The target is the divalent-cation tolerance protein CutA from Campylobacterales.

Target sequence: MALVVLSTAPNKKEAKRLAKKLCKRRLAACVQTHKIQSYYHWQGAICAESEIALSIKTRKKHYKKIRKFLRSHHSYEVPQILAFTPCKIEKHYKKWLKKL

Starting minibinder sequence: DQELIRATRRVIREMREAMARLKARLAANEGSHASPEANQLAARLRVLLDQLYDDFDKLVEGESPEAVELRKEIRRAASEGRFLISVVKQLNQ

Computed backbone of the complex, before any changes:
């Protein structure tokens, strides 16, 4: 079963490190990154900062290892880790993911 | 490894000192914009924060109790540093 895990990183260097290690360890078939602007509550105020979003294409069986990897290798105290199951997957892409 | 740990602890100390000074300047600020000193401290925090992220990358695979504890210290300092930098940016908008 396919899974998409969303996370963020504070800069390109960390995003690249996380993405490359996830792929090298075969925990992700693909990790896509892009620049984002984040707005969130912290200590009674709205904070705004630039971050890098990560979109991790993987299989459900790898989730626990991905969560452990992100918690141990992420520089944030509480990194974003959100997992979604795609409702539909194109069949050739699904076959490619199953090789993971 | 011991040199990296010592250097990282120095950056954390410098960052904590800059944050304490910035908090004091922000508490004394009566204007609608950040003072020149607050802007200088925020700029220094950005430099130190980038150094802490670099140090974190070098420490990420370390399994020693010192490396584990230092990563936790980096996470806490970086979180507060990002907040204070954001506060200064908000004052200058």
């Amino acid at each position: 079963m396919a899974l998409v895990v969303l996370s963020t990183a504070p800069n390109k260097k960390e995003a690249k490190r996380l993405a490359k290690k996830l792929c090298k360890r075969r925990l992700a078939a693909c990790v896509q990154t892009h620049k984002i602007q984040s707005y969130y509550h912290w200590q009674g105020a709205i904070c705004a900062e630039s971050e890098i979003a990560l979109s991790i294409k993987t299989r459900k069986k790898h989730y626990k290892k991905i969560r452990k990897f992100l918690r141990s290798h992420h520089s944030y105290e509480v990194p974003q880790i959100l997992a979604f199951t795609p409702c539909k997957i194109e069949k050739h892409y699904k076959k490619w993911l199953k090789k993971l | 490894d011991q040199e990296l740990i010592r250097a990282t602890r120095r950056v954390i100390r410098e960052m904590r000192e800059a944050m304490a000074r910035l908090k004091a300047r922000l508490a004394a600020n009566e204007g609608s914009h950040a003072s020149p000193e607050a802007n200088q401290l925020a700029a220094r925090l950005r430099v130190l924060l980038d150094q802490l992220y670099d140090d974190f990358d070098k420490l990420v695979e370390g399994e020693s109790p010192e490396a584990v504890e230092l990563r936790k210290e980096i996470r806490r300092a970086a979180s507060e540093g990002r907040f204070l930098i954001s506060v200064v940016k908000q004052l200058n908008q």

The structures and outcomes that follow are all computational predictions, with no experiment to confirm them.

## Round 1: positions 53 and 83

Swapping Tyr53→Phe + Phe83→Leu in the binder lowered computed binding. In the starting design, Tyr53 on helix 2 rested against the target's Pro10 and Ser75, while Phe83 on helix 3 lay against its Trp42, Gln43 and Cys47. One swap removed a hydroxyl, and the other replaced a flat ring with a smaller, branched side chain. The variant could not be placed reliably on the target, and the loss could not be assigned to either swap alone. The starting design remained the incumbent.

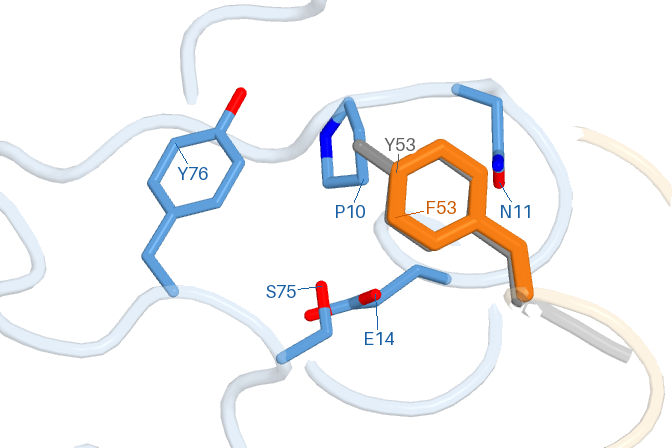
Tyr53→Phe near the target's Pro10, Ser75 and Tyr76, with the old side chain in gray, the new one in orange and target residues in blue. Each close-up shows one of several predicted models, with close polar atoms joined by dashes; the text goes by what most predictions agree on, which may be fewer bonds.

## Round 2: position 61

Glu61→Met was expected to make a weaker binder and was dropped. Glu61, in the loop after binder helix 2, had formed salt bridges with the target's Lys21 and Arg25 and a hydrogen bond to its His73. Methionine has similar reach but no charge and little capacity for hydrogen bonding. That may have suited this polar, basic patch poorly, although no dependable model of the complex emerged to show it.

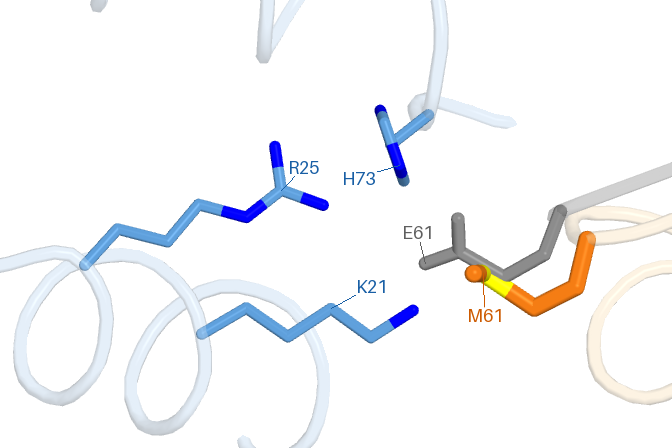
Glu61→Met beside the target's Lys21, Arg25 and His73.

## Round 3: position 75

With Arg75→Ser, computed binding stayed about level. From binder helix 3, the arginine had hydrogen-bonded to the backbone of the target's Ser72 and His74 and lain along its Ser75, Tyr76 and Glu77. Serine made do with a hydrogen bond to the backbone of the target's Ser75, and binder Glu61 lost its bond to the target's His73. The contacts did not explain why giving up so much cost so little. The incumbent stood.

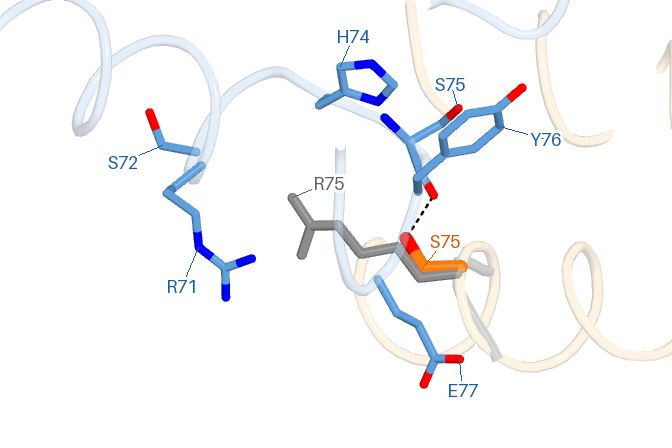
Arg75→Ser against the target stretch from Arg71 to Glu77.

## Round 4: positions 60 and 75

Val60→Arg + Arg75→Lys brought a large predicted loss, and both swaps were discarded. Binder Val60, on helix 2, had nestled against the target's Arg17 and His73, so an arginine there would have put bulk and positive charge beside another arginine. Lysine at binder position 75 kept the charge but lacked the guanidinium group, which can bond to several backbone carbonyls at once. Either could have hurt, and the binder's placement was too uncertain to say more.

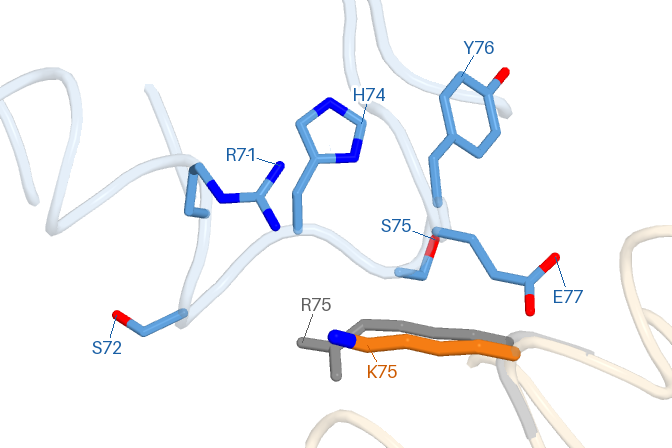
Arg75→Lys with the target's Ser72, His74, Ser75, Tyr76 and Glu77.

## Round 5: position 56

Computed binding fell sharply with Phe56→Gln, leaving the incumbent in place. The phenylalanine projected from binder helix 2 onto the target's His73, His74 and Ser75, where a helix runs out into a loop. A rigid ring can cover such a surface without needing hydrogen-bond partners, whereas glutamine is flexible and polar. The variant had no trustworthy binding position, so lost ring packing was a likely explanation but only an inferred one.

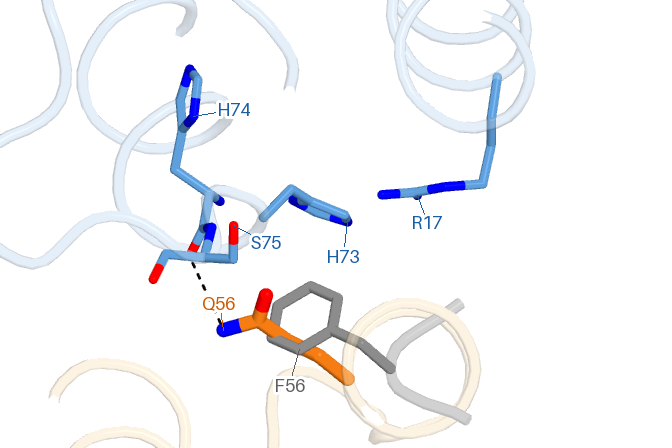
Phe56→Gln next to the target's Arg17, His73, His74 and Ser75.

## Round 6: positions 56 and 61

The pair Phe56→Tyr + Glu61→Gln gave a predicted loss and was not kept. Tyrosine preserved the binder's ring but added a hydroxyl that would need room near the target's His73 to Ser75. Glutamine preserved the shape of binder Glu61 but could not form its salt bridges with the target's Lys21 and Arg25. Conservative as both swaps were, the complex could not be modelled with confidence, and their effects could not be separated.

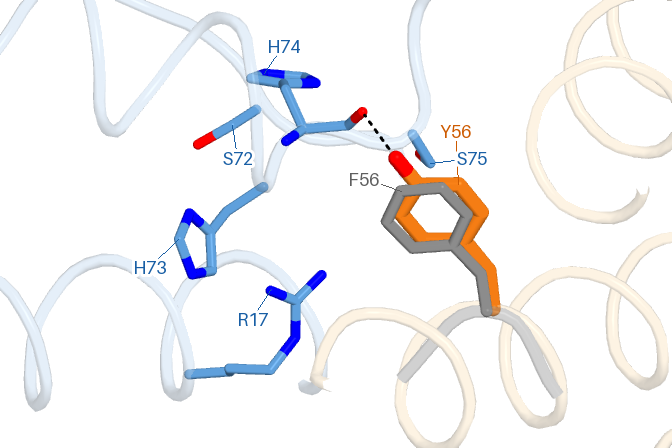
Phe56→Tyr among the target's Arg17, Ser72, His73, His74 and Ser75.

## Round 7: positions 75 and 83

Arg75→Leu + Phe83→Leu was expected to be a much weaker binder, and the starting design again held. Leucine at binder position 75 could offer no side-chain hydrogen bond to the target's backbone, something both arginine and serine had managed. At binder position 83 it removed the ring that lay against the target's Trp42. No reliable complex was obtained. Phe83→Leu had now appeared in two losing pairs, but neither isolated it.

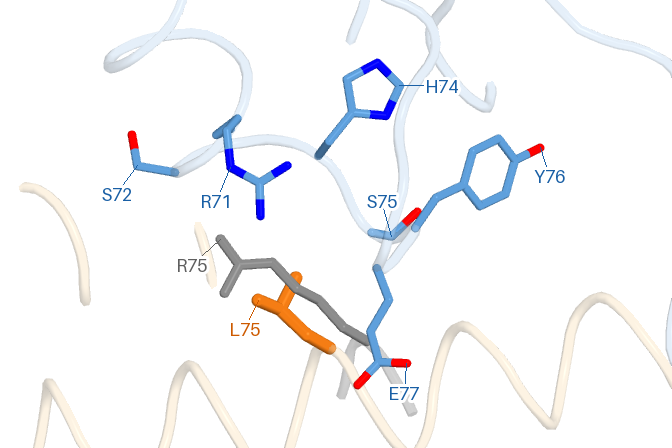
Arg75→Leu facing the target's Ser72, His74, Ser75, Tyr76 and Glu77.

## Round 8: positions 83 and 86

Phe83→Lys + Ser86→Ala raised computed binding and became the incumbent. Where binder Phe83 had touched the target's Trp42, Gln43 and Cys47, lysine lay against its Tyr40 and Trp42. Lysine can suit aromatic neighbours, since its long hydrocarbon stem packs well and its charge is attracted to ring faces. Binder Ala86 stayed against the target's Cys47, as serine had, and was hydrogen-bonded to the target's Ala48 from backbone to backbone.

Other contacts along helix 3 shifted too. Binder Ser79 met the target's Glu77, binder Glu80 met its Trp42, and binder Arg82 gained a salt bridge to its Glu51, while binder Gln90 lost a hydrogen bond to the backbone of its Ile46. The helix may have settled into a better fit, with the credit belonging to the pair.

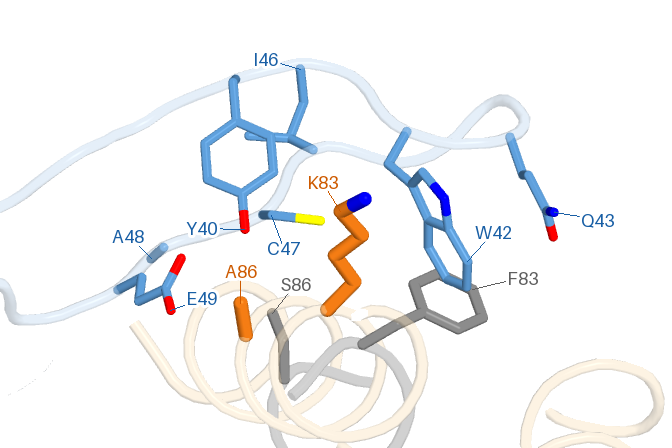
Phe83→Lys + Ser86→Ala with the target's Tyr40, Trp42, Gln43, Cys47 and Ala48.

## Round 9: position 56

Phe56→Gln, now made on the new incumbent, again produced a large predicted loss and was rejected. With the binder's ring gone from the target's His73, His74 and Ser75, there was once more no credible model of the complex. The changes on helix 3 evidently could not make up for this one on helix 2.

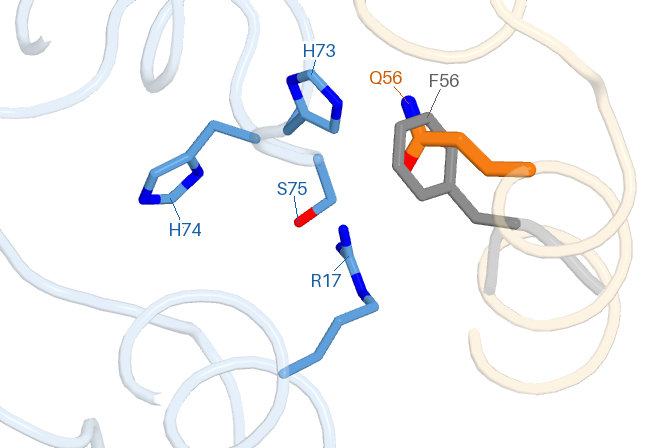
Phe56→Gln beside the target's Arg17 and His73 to Ser75.

## Round 10: position 56

Phe56→Ser sent computed binding steeply down, so phenylalanine stayed. Serine is far too short to cover the surface that the binder's ring occupied on the target's His73 to Ser75, and this variant also lacked a well-defined placement. With a long and a short polar residue both faring badly, the simplest inference was that the site favored a large, nonpolar side chain.

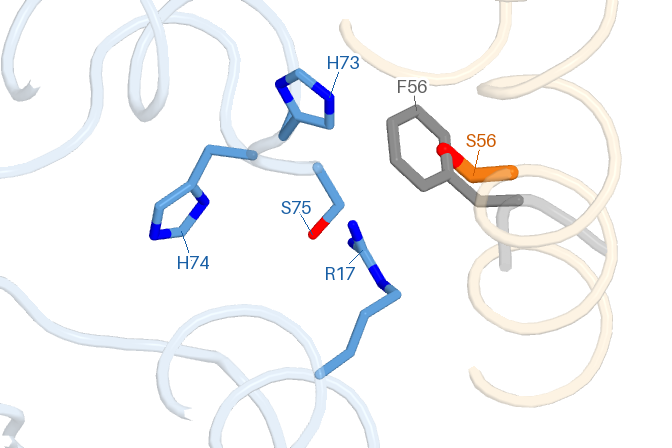
Phe56→Ser opposite the target's Arg17, His73, His74 and Ser75.

## Round 11: positions 54 and 61

Asp54→Asn + Glu61→Tyr left computed binding essentially unchanged and was not adopted. On binder helix 2, the salt bridge from Asp54 to the target's Lys13 became a neutral hydrogen bond from asparagine. Binder Glu61, whose salt bridge in this incumbent was to the target's Lys21, gave way to a ring lying against that lysine and the target's His73. Neither negative charge was therefore indispensable in this combination. Tyrosine may have repaid the lost charge with packing, in a way that methionine had not.

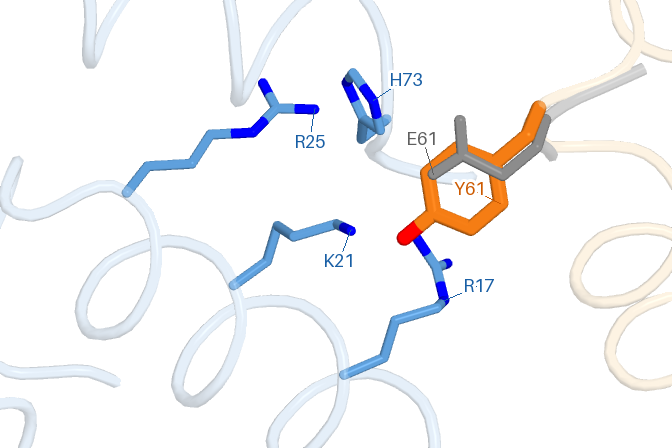
Glu61→Tyr near the target's Arg17, Lys21, Arg25 and His73.

## Round 12: position 75

A large predicted loss followed Arg75→Asn, and the arginine was retained. It had bonded to the backbone of the target's Ser72 and His74 and rested on its Ser75. The shorter asparagine bonded to the backbone of His74 and Ser75 instead and touched the target's Glu77, while binder Ser79 lost both its hydrogen bond and its packing with that glutamate. Since the still shorter serine had been tolerated in the starting design, reach alone was no explanation. The disturbance around the target's Glu77 may have mattered more.

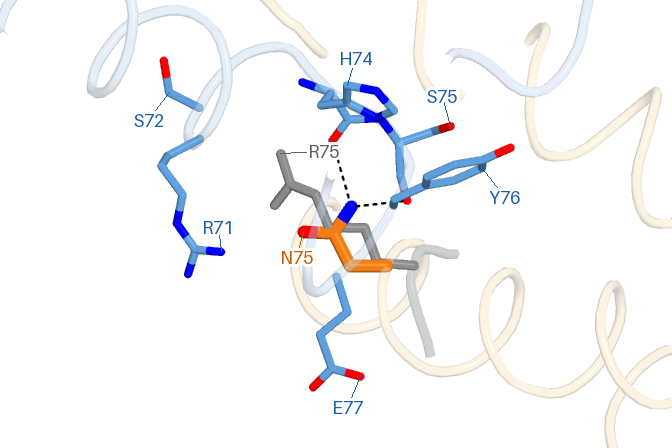
Arg75→Asn alongside the target's Ser72, His74, Ser75, Tyr76 and Glu77.

## Round 13: positions 76 and 82

Arg76→Lys + Arg82→Glu was expected to bind far more weakly and was set aside. Both positions lay on binder helix 3. Arg76 only grazed the target's Glu77, but Arg82 formed salt bridges with the target's Glu49 and Glu51 and both packed against and hydrogen-bonded to its Tyr76. Placing an acid among those acids was the obvious suspect, though this pair did not isolate it and yielded no reliable structure.

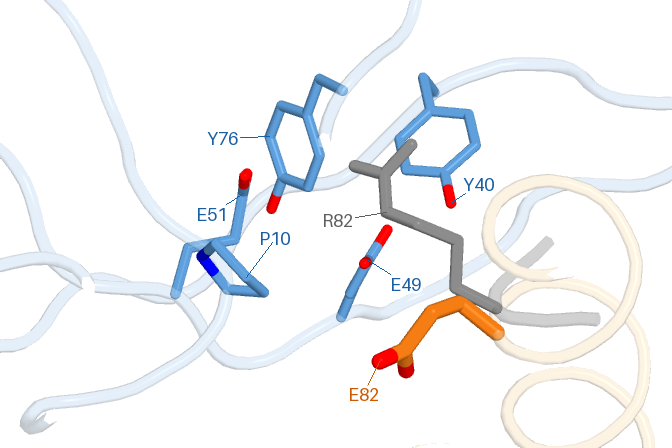
Arg82→Glu among the target's Tyr40, Glu49, Glu51 and Tyr76.

## Round 14: position 90

Gln90→Trp delivered a predicted gain and joined Lys83 and Ala86 in a new incumbent. Near the end of binder helix 3, the glutamine had touched only the target's Ile46. Tryptophan spread across the target's Tyr39, Ile46, Cys47 and Ala48, a largely nonpolar patch on its strands. The broad indole probably helped by burying surface that glutamine had left uncovered, and it cost no hydrogen bond, because the glutamine's had already gone in round 8.

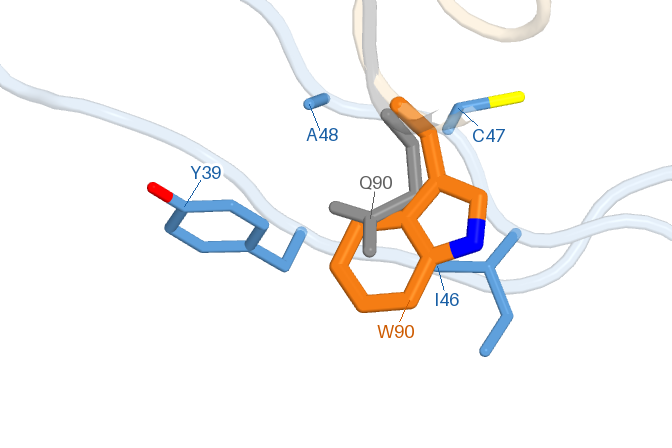
Gln90→Trp with the target's Tyr39, Ile46, Cys47 and Ala48.

## Round 15: position 86

With Ala86→Thr, computed binding dropped heavily, and alanine was kept. Threonine packed against the target's Cys47 and Ala48, but the backbone-to-backbone hydrogen bond with Ala48 disappeared. Binder Val87 also left the target's Ala45, and binder Arg82 lost its salt bridge to the target's Glu51 and its hydrogen bond to Tyr76.

Some contacts were gained: binder Glu61 bridged to the target's Arg25, and binder Arg76 and Arg82 packed on its Glu77 and Glu49, respectively. These did not compensate. Serine and alanine had both fitted here, which suggested that threonine's branch was too bulky for so close an approach of helix to strand.

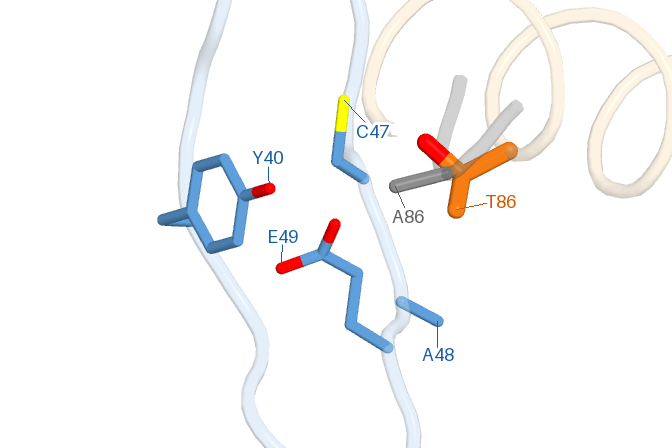
Ala86→Thr by the target's Tyr40, Cys47, Ala48 and Glu49.

## Round 16: position 89

Lys89→Asn made no appreciable difference to computed binding, so the incumbent stood. From binder helix 3, the lysine had hydrogen-bonded to the target's Gln37 and Ser50 and rested on its Ala48. Asparagine kept that packing and bonded to the Ala48 backbone instead. Binder Glu61 also picked up a salt bridge to the target's Arg25, and binder Arg82 packed on its Glu49. It looked like an even exchange of polar contacts.

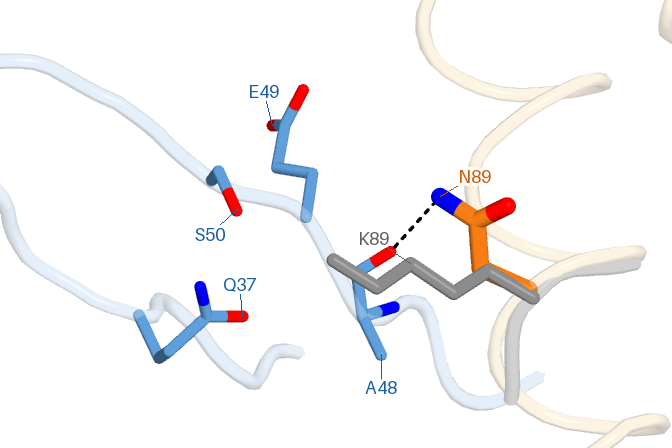
Lys89→Asn near the target's Gln37, Ala48, Glu49 and Ser50.

## Round 17: positions 54 and 75

Computed binding went down with Asp54→Tyr + Arg75→Lys, and neither was carried forward. Tyrosine at binder position 54 only brushed the target's Lys13, where aspartate had formed a salt bridge. Lysine at binder position 75 bonded to the backbone of the target's Arg71, giving up arginine's bonds to Ser72 and His74 and its packing along Ser75 to Glu77. Binder Glu61 gained a salt bridge to the target's Arg25, but both swapped positions had thinner contacts, and either could have caused the loss.

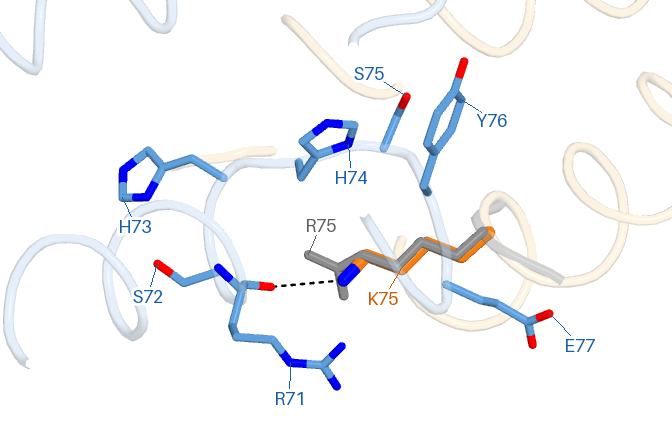
Arg75→Lys along the target's residues Arg71 to Glu77.

## Round 18: position 79

Ser79→Asp was expected to be a stronger binder and took over as the incumbent. In the previous incumbent, this serine on binder helix 3 made only glancing contact with the target's Glu77. Aspartate packed against that residue and hydrogen-bonded to its backbone, despite bringing two negative charges close together. Binder Arg76 now packed on the same glutamate and may have softened the repulsion.

Binder Arg82 meanwhile packed on the target's Glu49, giving up its salt bridge to Glu51 and its hydrogen bond to Tyr76. A carboxylate is a good acceptor for a backbone amide, and that bond plausibly outweighed the costs.

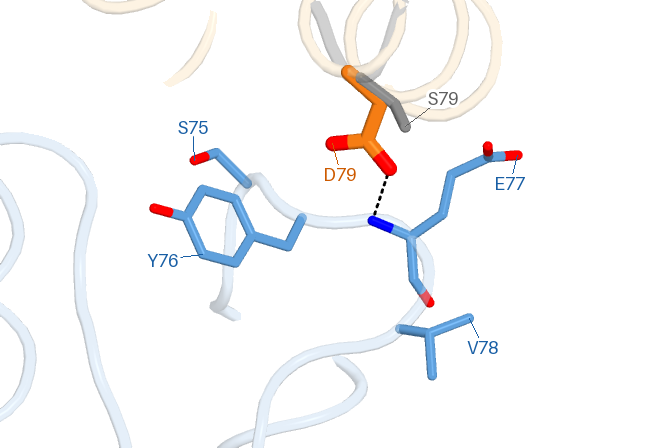
Ser79→Asp with the target's Ser75, Tyr76, Glu77 and Val78.

## Round 19: position 82

Arg82→Glu, this time alone, caused a large predicted loss and was rejected. The binder's arginine had lain against the target's Glu49 and Tyr76 and formed a salt bridge with Glu49. Reversing the charge would have turned that attraction into repulsion, with the target's Glu51 also nearby. No dependable complex was available to confirm this, but the swap was damaging by itself, supporting the suspicion from round 13.

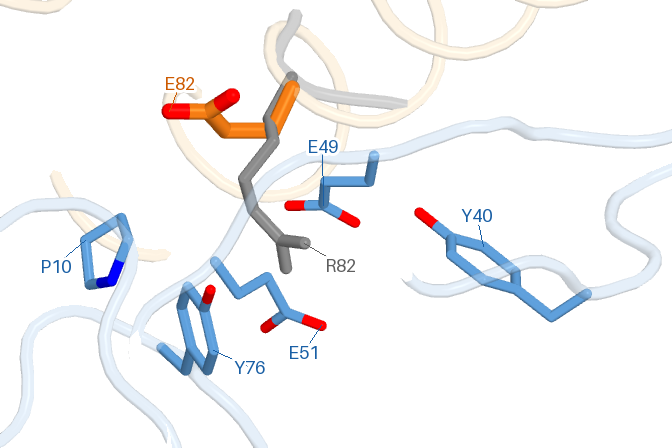
Arg82→Glu facing the target's Tyr40, Glu49, Glu51 and Tyr76.

## The final design and what CutA favors

The best design was the incumbent from round 18, carrying Ser79→Asp + Phe83→Lys + Ser86→Ala + Gln90→Trp, all on helix 3. It was expected to be a much stronger binder than the starting design, and its interface was modelled with confidence.

Final sequence: DQELIRATRRVIREMREAMARLKARLAANEGSHASPEANQLAARLRVLLDQLYDDFDKLVEGESPEAVELRKEIRRAADEGRKLIAVVKWLNQ

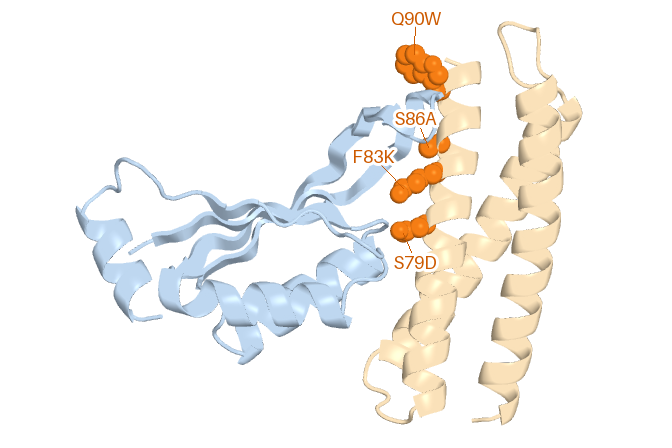
The whole final complex, with the target in pale blue, the binder in pale orange and the side chains changed from the start as orange spheres.

On binder helix 2, the predictions favored phenylalanine at position 56, against the target's His73 to Ser75. It was flanked by Tyr53 on the target's Pro10 and Val60 on its Arg17, neither of which was tested alone. Binder Asp54, Asp57 and Glu61 complemented the target's Lys13, Arg17 and Lys21, though asparagine at 54 with tyrosine at 61 served about as well.

On binder helix 3, the predictions favored Arg75 and Asp79 bonding to the target's backbone between Ser72 and Glu77, and Arg82 facing its Glu49, although serine at 75 was tolerated in the starting design. Along the target's strands, they favored the pairing of binder Lys83, against Tyr40 and Trp42, with a small Ala86 beside Cys47 and Ala48. They also favored a broad aromatic at binder position 90, covering the target's Tyr39 and Ile46 to Ala48, while position 89 accepted either lysine or asparagine.

The clearest things to avoid in the binder, by these predictions, were glutamine or serine at 56, asparagine at 75, an acid at 82 and branched threonine at 86, with methionine at 61 a lesser liability.